# Design review: an antibody Fv against ribosomal protein uL23

## The starting design and how it sits

The target is large ribosomal subunit protein uL23 from Candidatus Roizmanbacteria, possibly one domain of it. The binder is an antibody Fv with two chains, VH and VL, each numbered sequentially from its first residue.

Target sequence: MKINEVVLSPVLTEKATLLAKNKVYMFYVNPRSDKNKIKQVLEKIYAVKISSVRTMNRIGKVKRVGRSMKMKQLPNQKIAYVKVSTGKIDLFPQA

Starting design: VH: EVQLVESGGGLVKPGGSLKLSCAASGFTFSMYVMSWVRQTPEKRLEWVAMIKVGTSQKYYPDSVKGRFTISRDNAKNTLYLQMSSLRSEDTAMYYCARDDVLAGFDYWGQGTLVTVSS VL: DIQMTQSPASQSASLGESVTITCLASQTVSKELAWYQQKPGKSPQLLIYAADTLEDGVPSRFSGSGSGTKFSFKISSLQAEDFVSYYCQQYPTTSSTFGGGTKLEIK

This is the structural model for those sequences.
């Protein structure tokens, strides 16, 4: 399993920005990922210490798709809430 | 297709300086930890520098600490290694490597040769 | 720092044989251990990571195992292209250490 199969991208919403002020960061993560792997990856790539990881699953909404009468459930999303105890995650790592 | 291309190697005198570059393409450079690895004439592989996703967290073995500086320019998709106070034992092929922290170094460049000789 | 002792330094073998290469860590390590192949004049290529996970596109005759301080790499049914050099690597969070390498030569 490689890092792009565990952590997908940061969540950059207004809510996520407010939480970041208190060292809580939101990430989209692979639905099959676990809290220990998410912690391991983020500590390794950002060089931080993480005190807790919470995950939540957001079930995809059902909507009508295409010309047919079929209903389709959109992909589920898994979001991790990560509290950093040491260091700071730079959500904009541009030089 | 992931590509890493090193440049800037050459012949330099002991005590001299040299700056290596690594041009990256085919992946989101700014989301990856990057490393430099050298291979000596005796074919030993030695890791010499690591830079985390943020640009301020850098790591070196004792053999090069204080003499080598790794840096990155995410806007240009380029990794650098500034080498100073070069010694004959720094003679090696220098590789740029993408560090997938779960899978080791999954992509390597072709290398650039540094020769430190009087 | 963790020291990696790779053995043997060289090995002669015939086509179709199997060989095993060993890396010993100076301290107990996690399964963060990789194996690389290096052909003459080329950069190293990842074969195995996480001690036993085969990289995509790598033939199934290559395998890895181990945990703690002892890790093994095996090539079953040697092909002509396999007579090259192999390296192990331990990849912790803030450093990396390579084994001394094994050159595999045709007998």
């Amino acid at each position: 399993m490689k890092i792009n199969e565990v952590v997908l991208s940061p969540v950059l919403t207004e809510k996520a920005t407010l939480l970041a002020k208190n060292k809580v960061y939101m990430f989209y993560v692979n639905p099959r990922s676990d809290k220990n792997k998410i912690k391991q990856v983020l500590e390794k790539i950002y060089a931080v210490k993480i005190s807790s990881v919470r995950t939540m699953n957001r079930i995809g909404k059902v909507k009508r798709v295409g010309r047919s009468m079929k209903m389709k459930q959109l992909p589920n999303q898994k979001i991790a809430y990560v509290k950093v105890s040491t260091g700071k995650i730079d959500l904009f790592p541009q030089a | 297709e992931v590509q890493l291309v090193e440049s800037g190697g050459g012949l330099v005198k002991p005590g001299g300086s040299l700056k290596l570059s690594c041009a990256a393409s085919g992946f989101t450079f700014s989301m990856y930890v990057m490393s430099w690895v050298r291979q000596t004439p005796e074919k030993r592989l030695e890791w010499v520098a690591m830079i985390k996703v943020g640009t301020s967290q850098k790591y070196y073995p004792d053999s090069v600490k204080g003499r080598f500086t790794i840096s990155r320019d995410n806007a240009k998709n380029t990794l650098y290694l500034q080498m100073s106070s070069l010694r004959s034992e720094d003679t090696a092929m220098y590789y740029c490597a993408r560090d997938d922290v779960l899978a080791g170094f999954d992509y390597w460049g072709q290398g650039t040769l540094v020769t430190v000789s009087s | 720092d963790i020291q990696m002792t790779q053995s043997p330094a060289s090995q002669s073998a015939s086509l179709g044989e199997s060989v095993t290469i060993t890396c010993l860590a100076s301290q107990t390590v996690s399964k963060e251990l990789a194996w690389y192949q290096q052909k003459p004049g080329k950069s190293p290529q990842l074969l195995i990571y996480a001690a036993d996970t085969l990289e995509d596109g790598v033939p199934s005759r290559f395998s890895g195992s181990g945990s703690g301080t002892k890790f093994s790499f095996k090539i079953s049914s040697l092909q002509a292209e396999d007579f090259v050099s192999y390296y192990c690597q331990q990849y912790p969070t803030t450093s990396s250490t390579f084994g001394g390498g094994t050159k595999l030569e045709i007998k």

The effects described here come from structures predicted by computer and judged at the binding interface; nothing was measured, and whether any design really binds is unknown.

In the starting model, VH did most of the work. Its CDR-H1 and CDR-H2 lay against the target's Ile45, Tyr46 and Ala47, while CDR-H3 reached the target's first residues and Lys44. Acidic residues surrounded the target's Lys2: VH Asp106 and VL Glu55 formed salt bridges with it, and VH Asp100 lay against it. VL Glu32 paired with the target's Lys44. In each trial below, edits were made to the template, the best design so far.

## Trial 1: VH Q57N

Gln57, in CDR-H2, rested against the target's Ala47. The edit shortened this side chain by one carbon and kept its amide.

The edit is predicted to be beneficial, and the variant became the template. The Asn57 side chain hydrogen-bonded to the backbone of Tyr46, while VH Leu102 lost its contact with Lys37. The shorter amide was probably better placed for that bond.

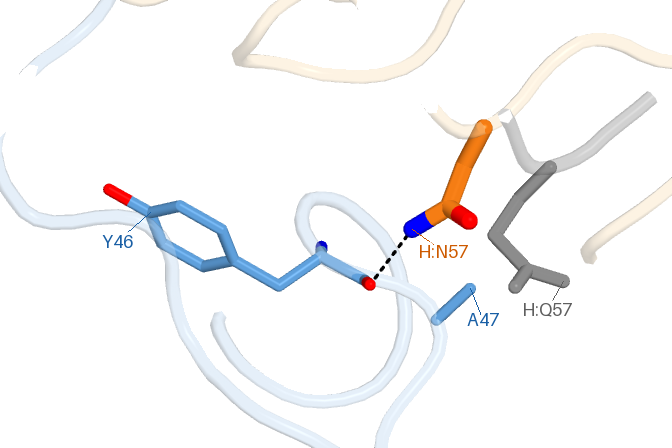
VH Q57N beside target residues Tyr46 and Ala47, with the old side chain in gray, the new one in orange and the target in blue. Each close-up shows one of several predicted models, with close polar atoms joined by dashes; only those that persist from model to model count as bonds in the text.

## Trial 2: VH V33I, N57P, D100R and VL E32N

Val33 (CDR-H1) touched Ile45, and Asn57 held the Tyr46 backbone. Asp100 (CDR-H3) lay against Lys2 and Ile3 and hydrogen-bonded to the Ile3 backbone. VL Glu32 (CDR-L1) formed a salt bridge with Lys44.

The combination is predicted to bind far worse, so the template stayed. The binder could not be placed reliably, leaving no new contacts to interpret. Putting Arg near Lys2 would set like charges together, a plausible contributor among four edits.

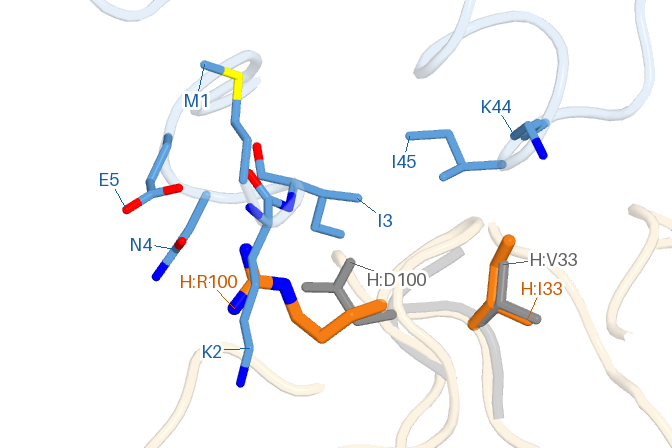
VH D100R and V33I laid onto the earlier design's pose, near target residues Lys2, Ile3 and Ile45.

## Trial 3: VL Y49N

Tyr49, a framework residue, lay against Lys2, and its side chain hydrogen-bonded to the Met1 backbone. Asn is polar but much smaller and has no ring.

The edit is predicted to be roughly neutral, and the template was kept. Asn49 made no lasting contact with the target, so Tyr49's contacts probably contributed little in this setting.

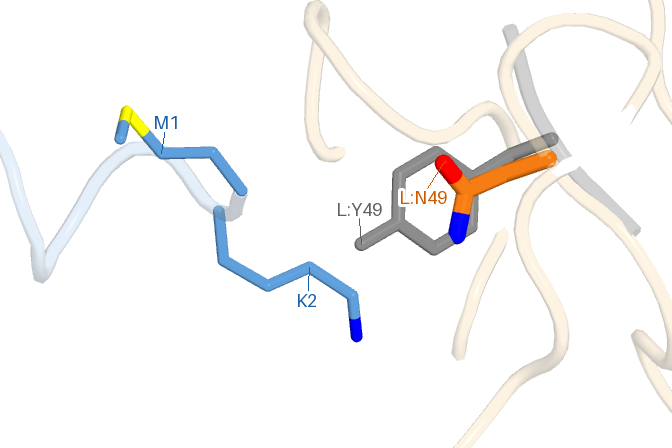
VL Y49N beside target residues Met1 and Lys2.

## Trial 4: VH T55S, Y59M, D106W and VL Y49M

In CDR-H2, Thr55 had no steady contact and Tyr59 only grazed Ala47. Asp106 (CDR-H3) formed a salt bridge with Lys2, and VL Tyr49 touched Met1 and Lys2.

This set is predicted to be strongly deleterious; the template was unchanged. Again, the model gave no dependable placement. Replacing Asp106 with uncharged Trp removes a partner for Lys2, which may have mattered, though the edits cannot be separated.

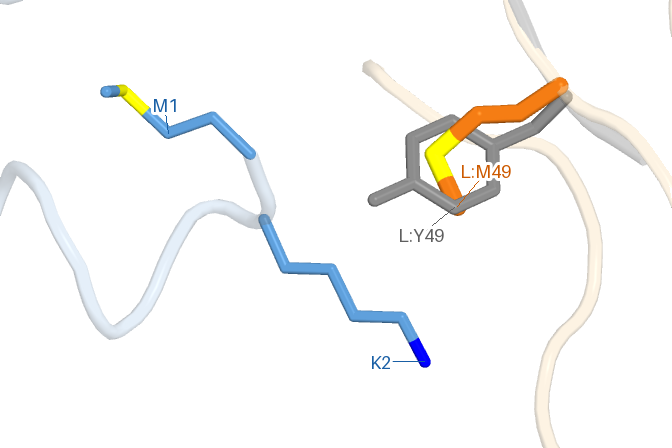
VL Y49M laid onto the earlier design's pose, near target residues Met1 and Lys2.

## Trial 5: VH N57L, Y59F, V101D, L102T

Asn57 held the Tyr46 backbone, and Tyr59 grazed Ala47. In CDR-H3, Val101 touched Lys44 and Ile45, while Leu102 covered Met1, Lys2, Ile3 and Val41.

The variant is predicted to bind far worse and was not carried forward. Leu57 made only marginal contact, and Phe59 made none that lasted. Asp101 kept Lys44 but lost Ile45; Thr102 kept Val41 and bonded to the Met1 backbone. VL Tyr91 gained a backbone hydrogen bond to Lys44. Polar replacements at two nonpolar positions probably weakened the hydrophobic contact.

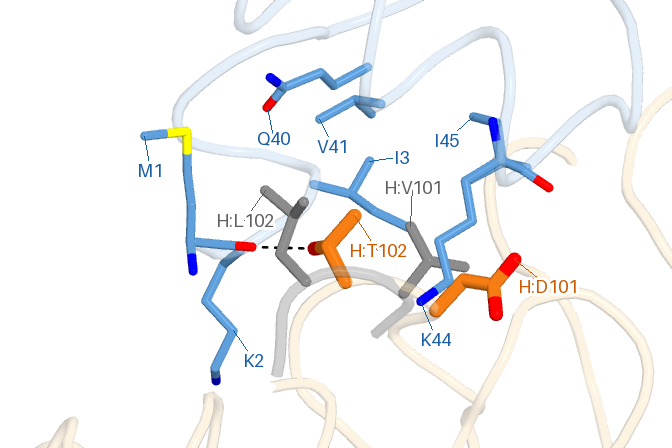
VH L102T and V101D near target residues Met1, Ile3, Val41, Lys44 and Ile45.

## Trial 6: VL E55D

Glu55, in CDR-L2, formed a salt bridge with Lys2. Asp carries the same charge on a shorter side chain.

The edit is predicted to be about neutral, so the template remained. Asp55 preserved the salt bridge, and VH Arg98 no longer sat close to Lys2. Keeping the negative charge likely explains the small effect.

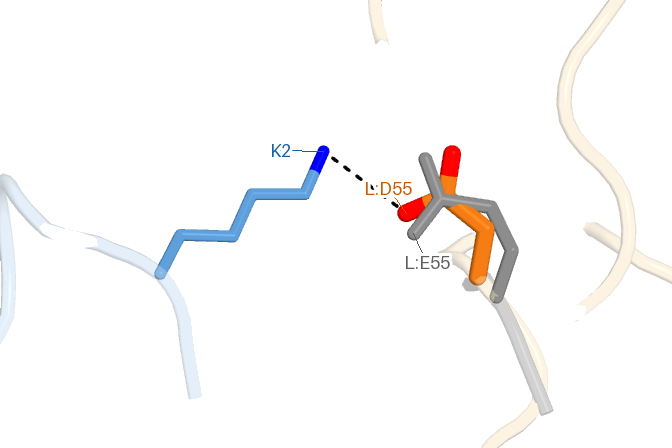
VL E55D beside the target's Lys2.

## Trial 7: VH V53P and VL V29I

Val53, in CDR-H2, touched Ile45 and Tyr46 and shared a backbone-to-backbone hydrogen bond with Ile45. VL Val29 (CDR-L1) had no steady target contact.

The pair is predicted to be beneficial and became the template. Pro53 kept its side-chain contacts but not the backbone bond. CDR-H1 gained contacts: Thr28 with Ser9, Met31 with Val7, and a Ser30 backbone bond to Tyr46. VH Val33, Lys52 and Val101 lost contact with Ile45. The wider CDR-H1 contact may explain the gain, but the edits were not tested separately.

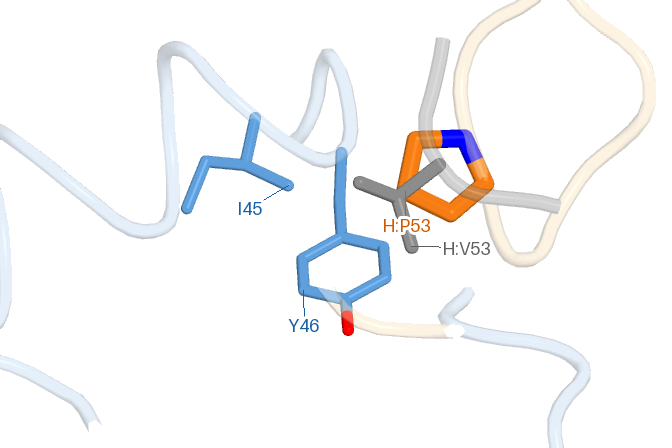
VH V53P beside target residues Ile45 and Tyr46.

## Trial 8: VH Y32W, D100E

Tyr32, in CDR-H1, lay against Ile3. Asp100 touched Lys2 and Ile3 and bonded to the Ile3 backbone.

Together these edits are predicted to bind far worse, and the template held. Glu100 reproduced Asp100's contacts, but Trp32 only grazed Ile3, and the contacts of Thr28, Ser30 and Met31 gained in trial 7 disappeared. Trp's bulk may have fitted poorly, although Glu100 cannot be excluded as a cause.

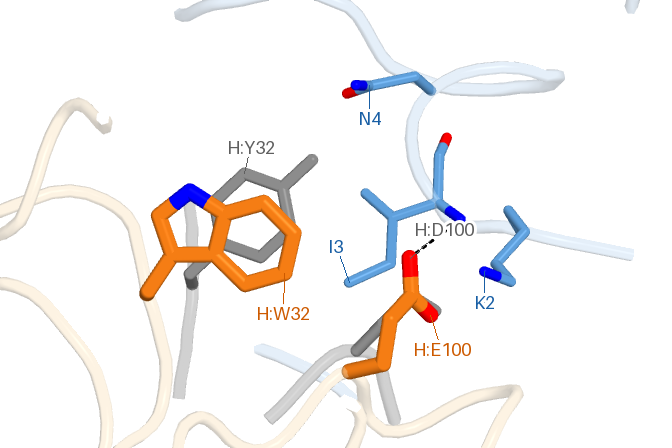
VH D100E and Y32W near target residues Lys2 and Ile3.

## Trial 9: VH P53V, G54A

Pro53 touched Ile45 and Tyr46. Its neighbor Gly54 came only marginally near Tyr46, Asp90 and Leu91.

The pair is predicted to be strongly deleterious, leaving the template in place. Val53 recovered the backbone bond with Ile45, and VH Val33 and Val101 touched Ile45 again, but the Thr28, Ser30 and Met31 contacts vanished. Losing that CDR-H1 contact probably outweighed the recovered bond; which edit caused it is unresolved.

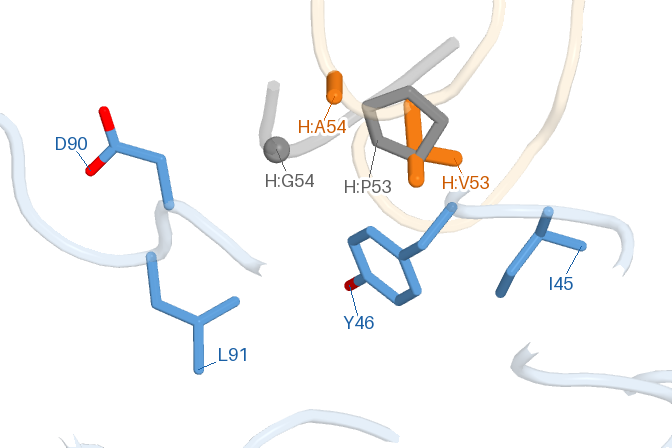
VH P53V and G54A near target residues Ile45, Tyr46, Asp90 and Leu91.

## Trial 10: VH L102V and VL E55W

Leu102 covered Met1, Lys2 and Ile3. VL Glu55 formed its salt bridge with Lys2.

The variant is predicted to bind far worse and was set aside. Val102 no longer reached Ile3, and Trp55 touched Lys2 without a salt bridge. VL Asp56 gained a salt bridge to Lys2 as VH Asp106 lost its own. A smaller nonpolar side chain and a missing negative charge both plausibly hurt.

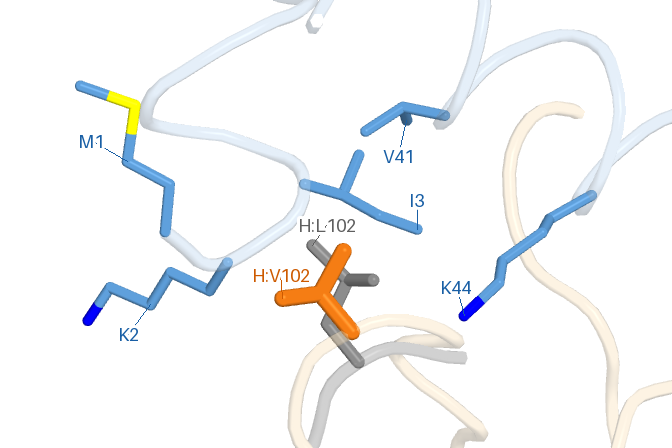
VH L102V near target residues Met1, Lys2 and Ile3.

## Trial 11: VH V33P

In this template, Val33 only grazed Ile45. The edit placed proline there by itself.

It is predicted to make little difference, and the template stayed. Pro33 still grazed Ile45, while contact with Ile3 passed from VH Leu102 to Val101. With so little contact at position 33 before or after, a small effect is unsurprising.

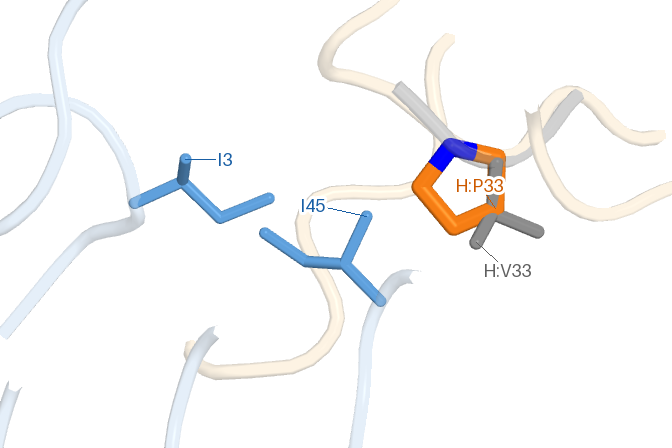
VH V33P near target residues Ile3 and Ile45.

## Trial 12: VH T55D, A103M

Thr55, in CDR-H2, came marginally near Lys88 and Asp90. Ala103, in CDR-H3, rested on Lys2.

The pair is predicted to be highly deleterious; neither edit was kept. Asp55 sat close to Asp90, and Met103 still touched Lys2. VH Asp106 lost its salt bridge with Lys2 while VL Asp56 gained one. Repulsion between the two acids at Asp90 is a likely contributor, though Met103 may share the blame.

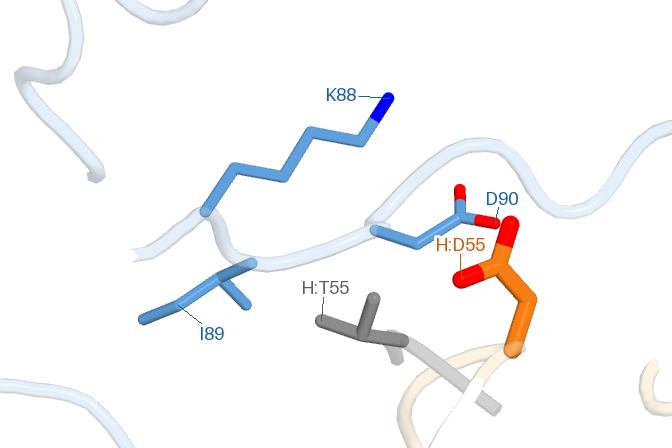
VH T55D near target residues Lys88 and Asp90.

## Trial 13: VH Y32F, V101I

Tyr32 lay against Ile3, and Val101 against Lys44. Both edits were conservative: one removed a hydroxyl, the other added a carbon.

Even so, the variant is predicted to bind far worse, and the template was retained. Phe32 kept Ile3, and Ile101 added contact with Ile45. VH Ala75 gained Pro93, while Lys52 lost Ala47. These contacts do not explain so large a drop.

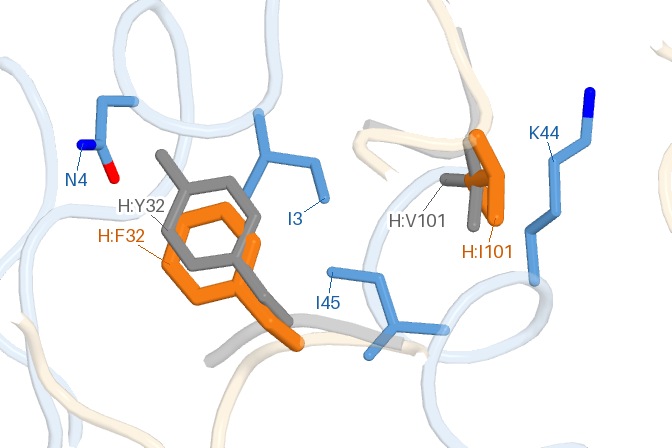
VH V101I and Y32F near target residues Ile3, Lys44 and Ile45.

## Trial 14: VH V33P, P53A, T55G and VL S30G

Val33 grazed Ile45, Pro53 touched Ile45 and Tyr46, and Thr55 came near Lys88 and Asp90. VL Ser30 had no steady contact.

The set is predicted to be beneficial, and all four edits entered the template. Ala53 kept its neighbors and regained the backbone bond with Ile45. Pro33 now rested firmly on Ile45, Lys52 reached Tyr46, and Asn57 touched Ala47. Unlike proline, alanine readily allows that backbone bond, which may have helped; the credit cannot be divided.

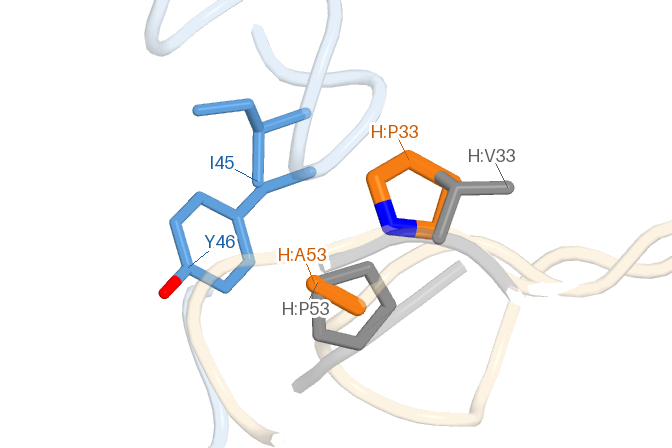
VH P53A and V33P beside target residues Ile45 and Tyr46.

## Trial 15: VH M31E, Y32E, D100N, D106S

Met31 now nestled among Val7, Ser9, Pro10 and Phe27, with Tyr32 on Ile3. Asp100 touched Lys2 and Ile3, and Asp106 held Lys2 by a salt bridge.

This combination is predicted to be severely deleterious, and the template did not change. No trustworthy placement emerged. Charged side chains suit a largely nonpolar pocket poorly, a likely contributor alongside the two acids removed near Lys2.

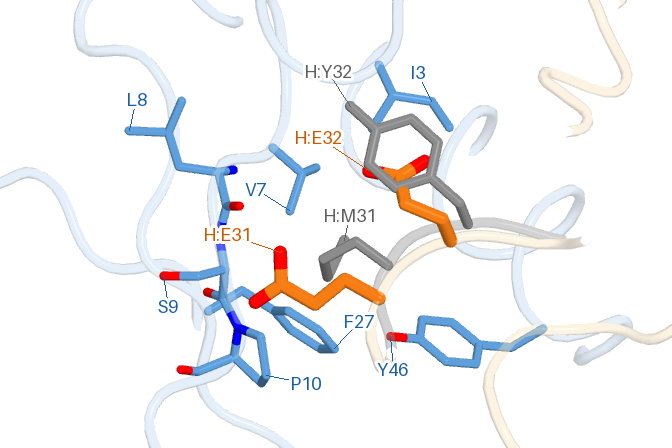
VH M31E and Y32E laid onto the earlier design's pose, near target residues Ile3, Val7, Pro10 and Phe27.

## Trial 16: VH M31F, P33V, G54A and VL T93I

Met31 filled the same pocket, and Pro33 rested on Ile45. Gly54 grazed Tyr46 and Asp90; VL Thr93 (CDR-L3) grazed Lys44.

The variant is predicted to bind worse, so the template survived. Phe31 touched more residues, including Ile3, Ile45 and Tyr46, and Ile93 settled on Lys44. Yet Thr28 lost Ser9, Ser30 lost its backbone bond, and Lys52 lost Tyr46. Phe's bulkier ring may have disturbed its neighbors, but the other edits confound this.

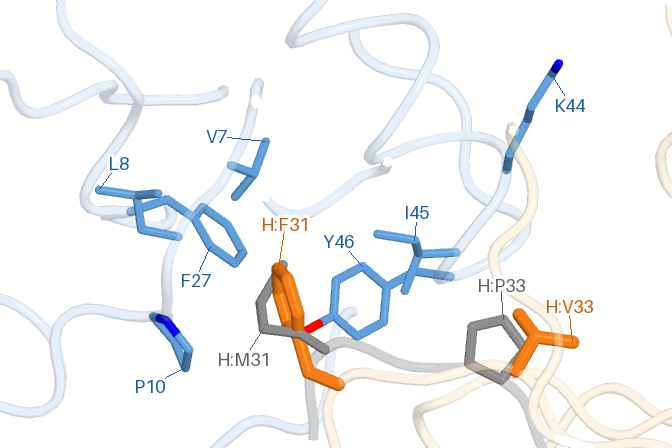
VH M31F and P33V near target residues Val7, Pro10, Phe27 and Ile45.

## Trial 17: VH S30N, N57L, D100H and VL Y49F

Ser30 held Tyr46 through its backbone, and Asn57 touched Ala47. Asp100 kept its Lys2 and Ile3 contacts, and VL Tyr49 lay on Lys2.

The set is predicted to be far worse for binding; the template stood. Asn30 kept the backbone bond and added Pro10, and His100 matched Asp100's contacts. Leu57 and Phe49 made only marginal contact. Loss of Asp100's negative charge beside Lys2 is a plausible factor, not an isolated one.

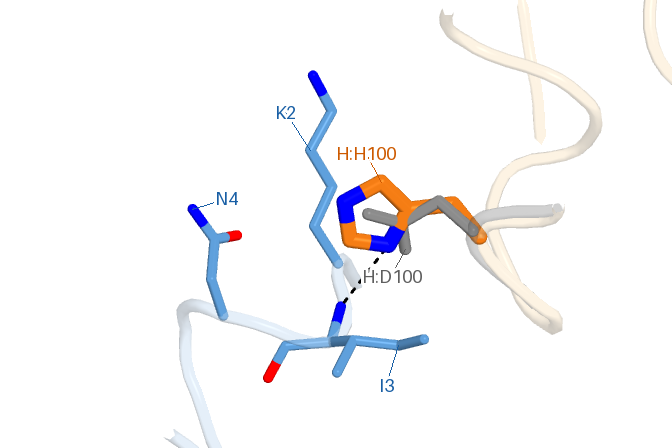
VH D100H near target residues Lys2 and Ile3.

## Trial 18: VH Y32P, A103I

Tyr32 lay against Ile3, and Ala103 against Lys2. The edits removed an aromatic ring and enlarged a small side chain.

The pair is predicted to be strongly deleterious and was not adopted. Pro32 only grazed Ile3, while Ile103 still touched Lys2. Asn57 regained its bond to the Tyr46 backbone, but Thr28 lost Ser9, Ser30 lost its backbone bond, and Lys52 lost Tyr46. Losing Tyr32's ring probably weakened the Ile3 contact.

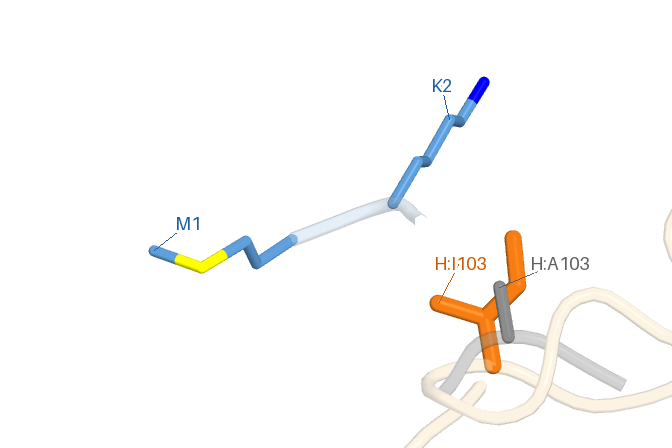
VH A103I near target residues Met1 and Lys2.

## The final design

The best design was the template from trial 14, predicted to bind far better than the start. It carries VH Q57N, V33P, V53A and T55G, with VL V29I and S30G.

Final design: VH: EVQLVESGGGLVKPGGSLKLSCAASGFTFSMYPMSWVRQTPEKRLEWVAMIKAGGSNKYYPDSVKGRFTISRDNAKNTLYLQMSSLRSEDTAMYYCARDDVLAGFDYWGQGTLVTVSS VL: DIQMTQSPASQSASLGESVTITCLASQTIGKELAWYQQKPGKSPQLLIYAADTLEDGVPSRFSGSGSGTKFSFKISSLQAEDFVSYYCQQYPTTSSTFGGGTKLEIK

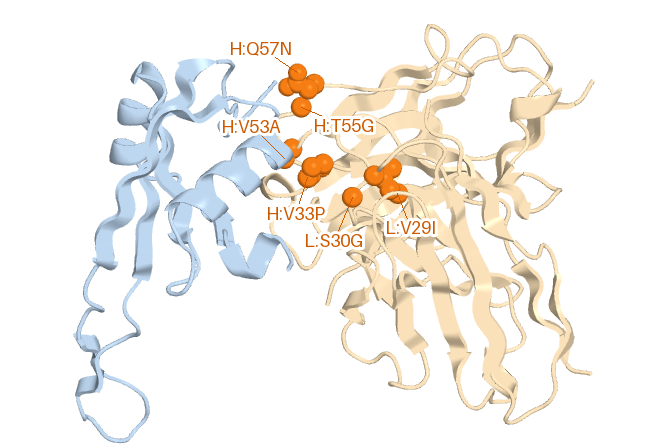
The whole final complex, with the target in pale blue, the binder in pale orange and the side chains that differ from the start as orange spheres.

## What this target wants from a binder

The predictions favor negative charge around the target's Lys2. VH Asp100 and Asp106 are best left alone: every set that replaced either did far worse, even with Glu at 100, though always alongside other edits. At VL 55, Glu and Asp were nearly interchangeable, while Trp appeared in a losing pair.

They also favor a snug nonpolar surface. VH Met31 suits the pocket of Val7, Pro10 and Phe27, and Tyr32 suits Ile3; no replacement tried at either belonged to an improved design. The same holds for Val101, Leu102 and Ala103 in CDR-H3, where changes in size or polarity accompanied large losses. None of these positions was tested alone.

In CDR-H2, a small residue at VH 53 is favored: Pro and then Ala arrived with gains, and Ala also allows the backbone bond to Ile45. Asn57 has the clearest support, having beaten Gln by itself; Leu and Pro there appeared only in losing sets. Gly55 is compatible with the best design, whereas an acid there risks repulsion from Asp90. VH 33 accepts Val or Pro, and VL Tyr49 tolerated Asn, at least in the templates where each was tested alone.

What to avoid, then, is positive charge near Lys2, charge in the nonpolar pocket, and added bulk where the fit is already close. Edits that cost CDR-H1 its hold on Ser9 and Tyr46 also deserve suspicion, since that loss recurred in several weaker designs.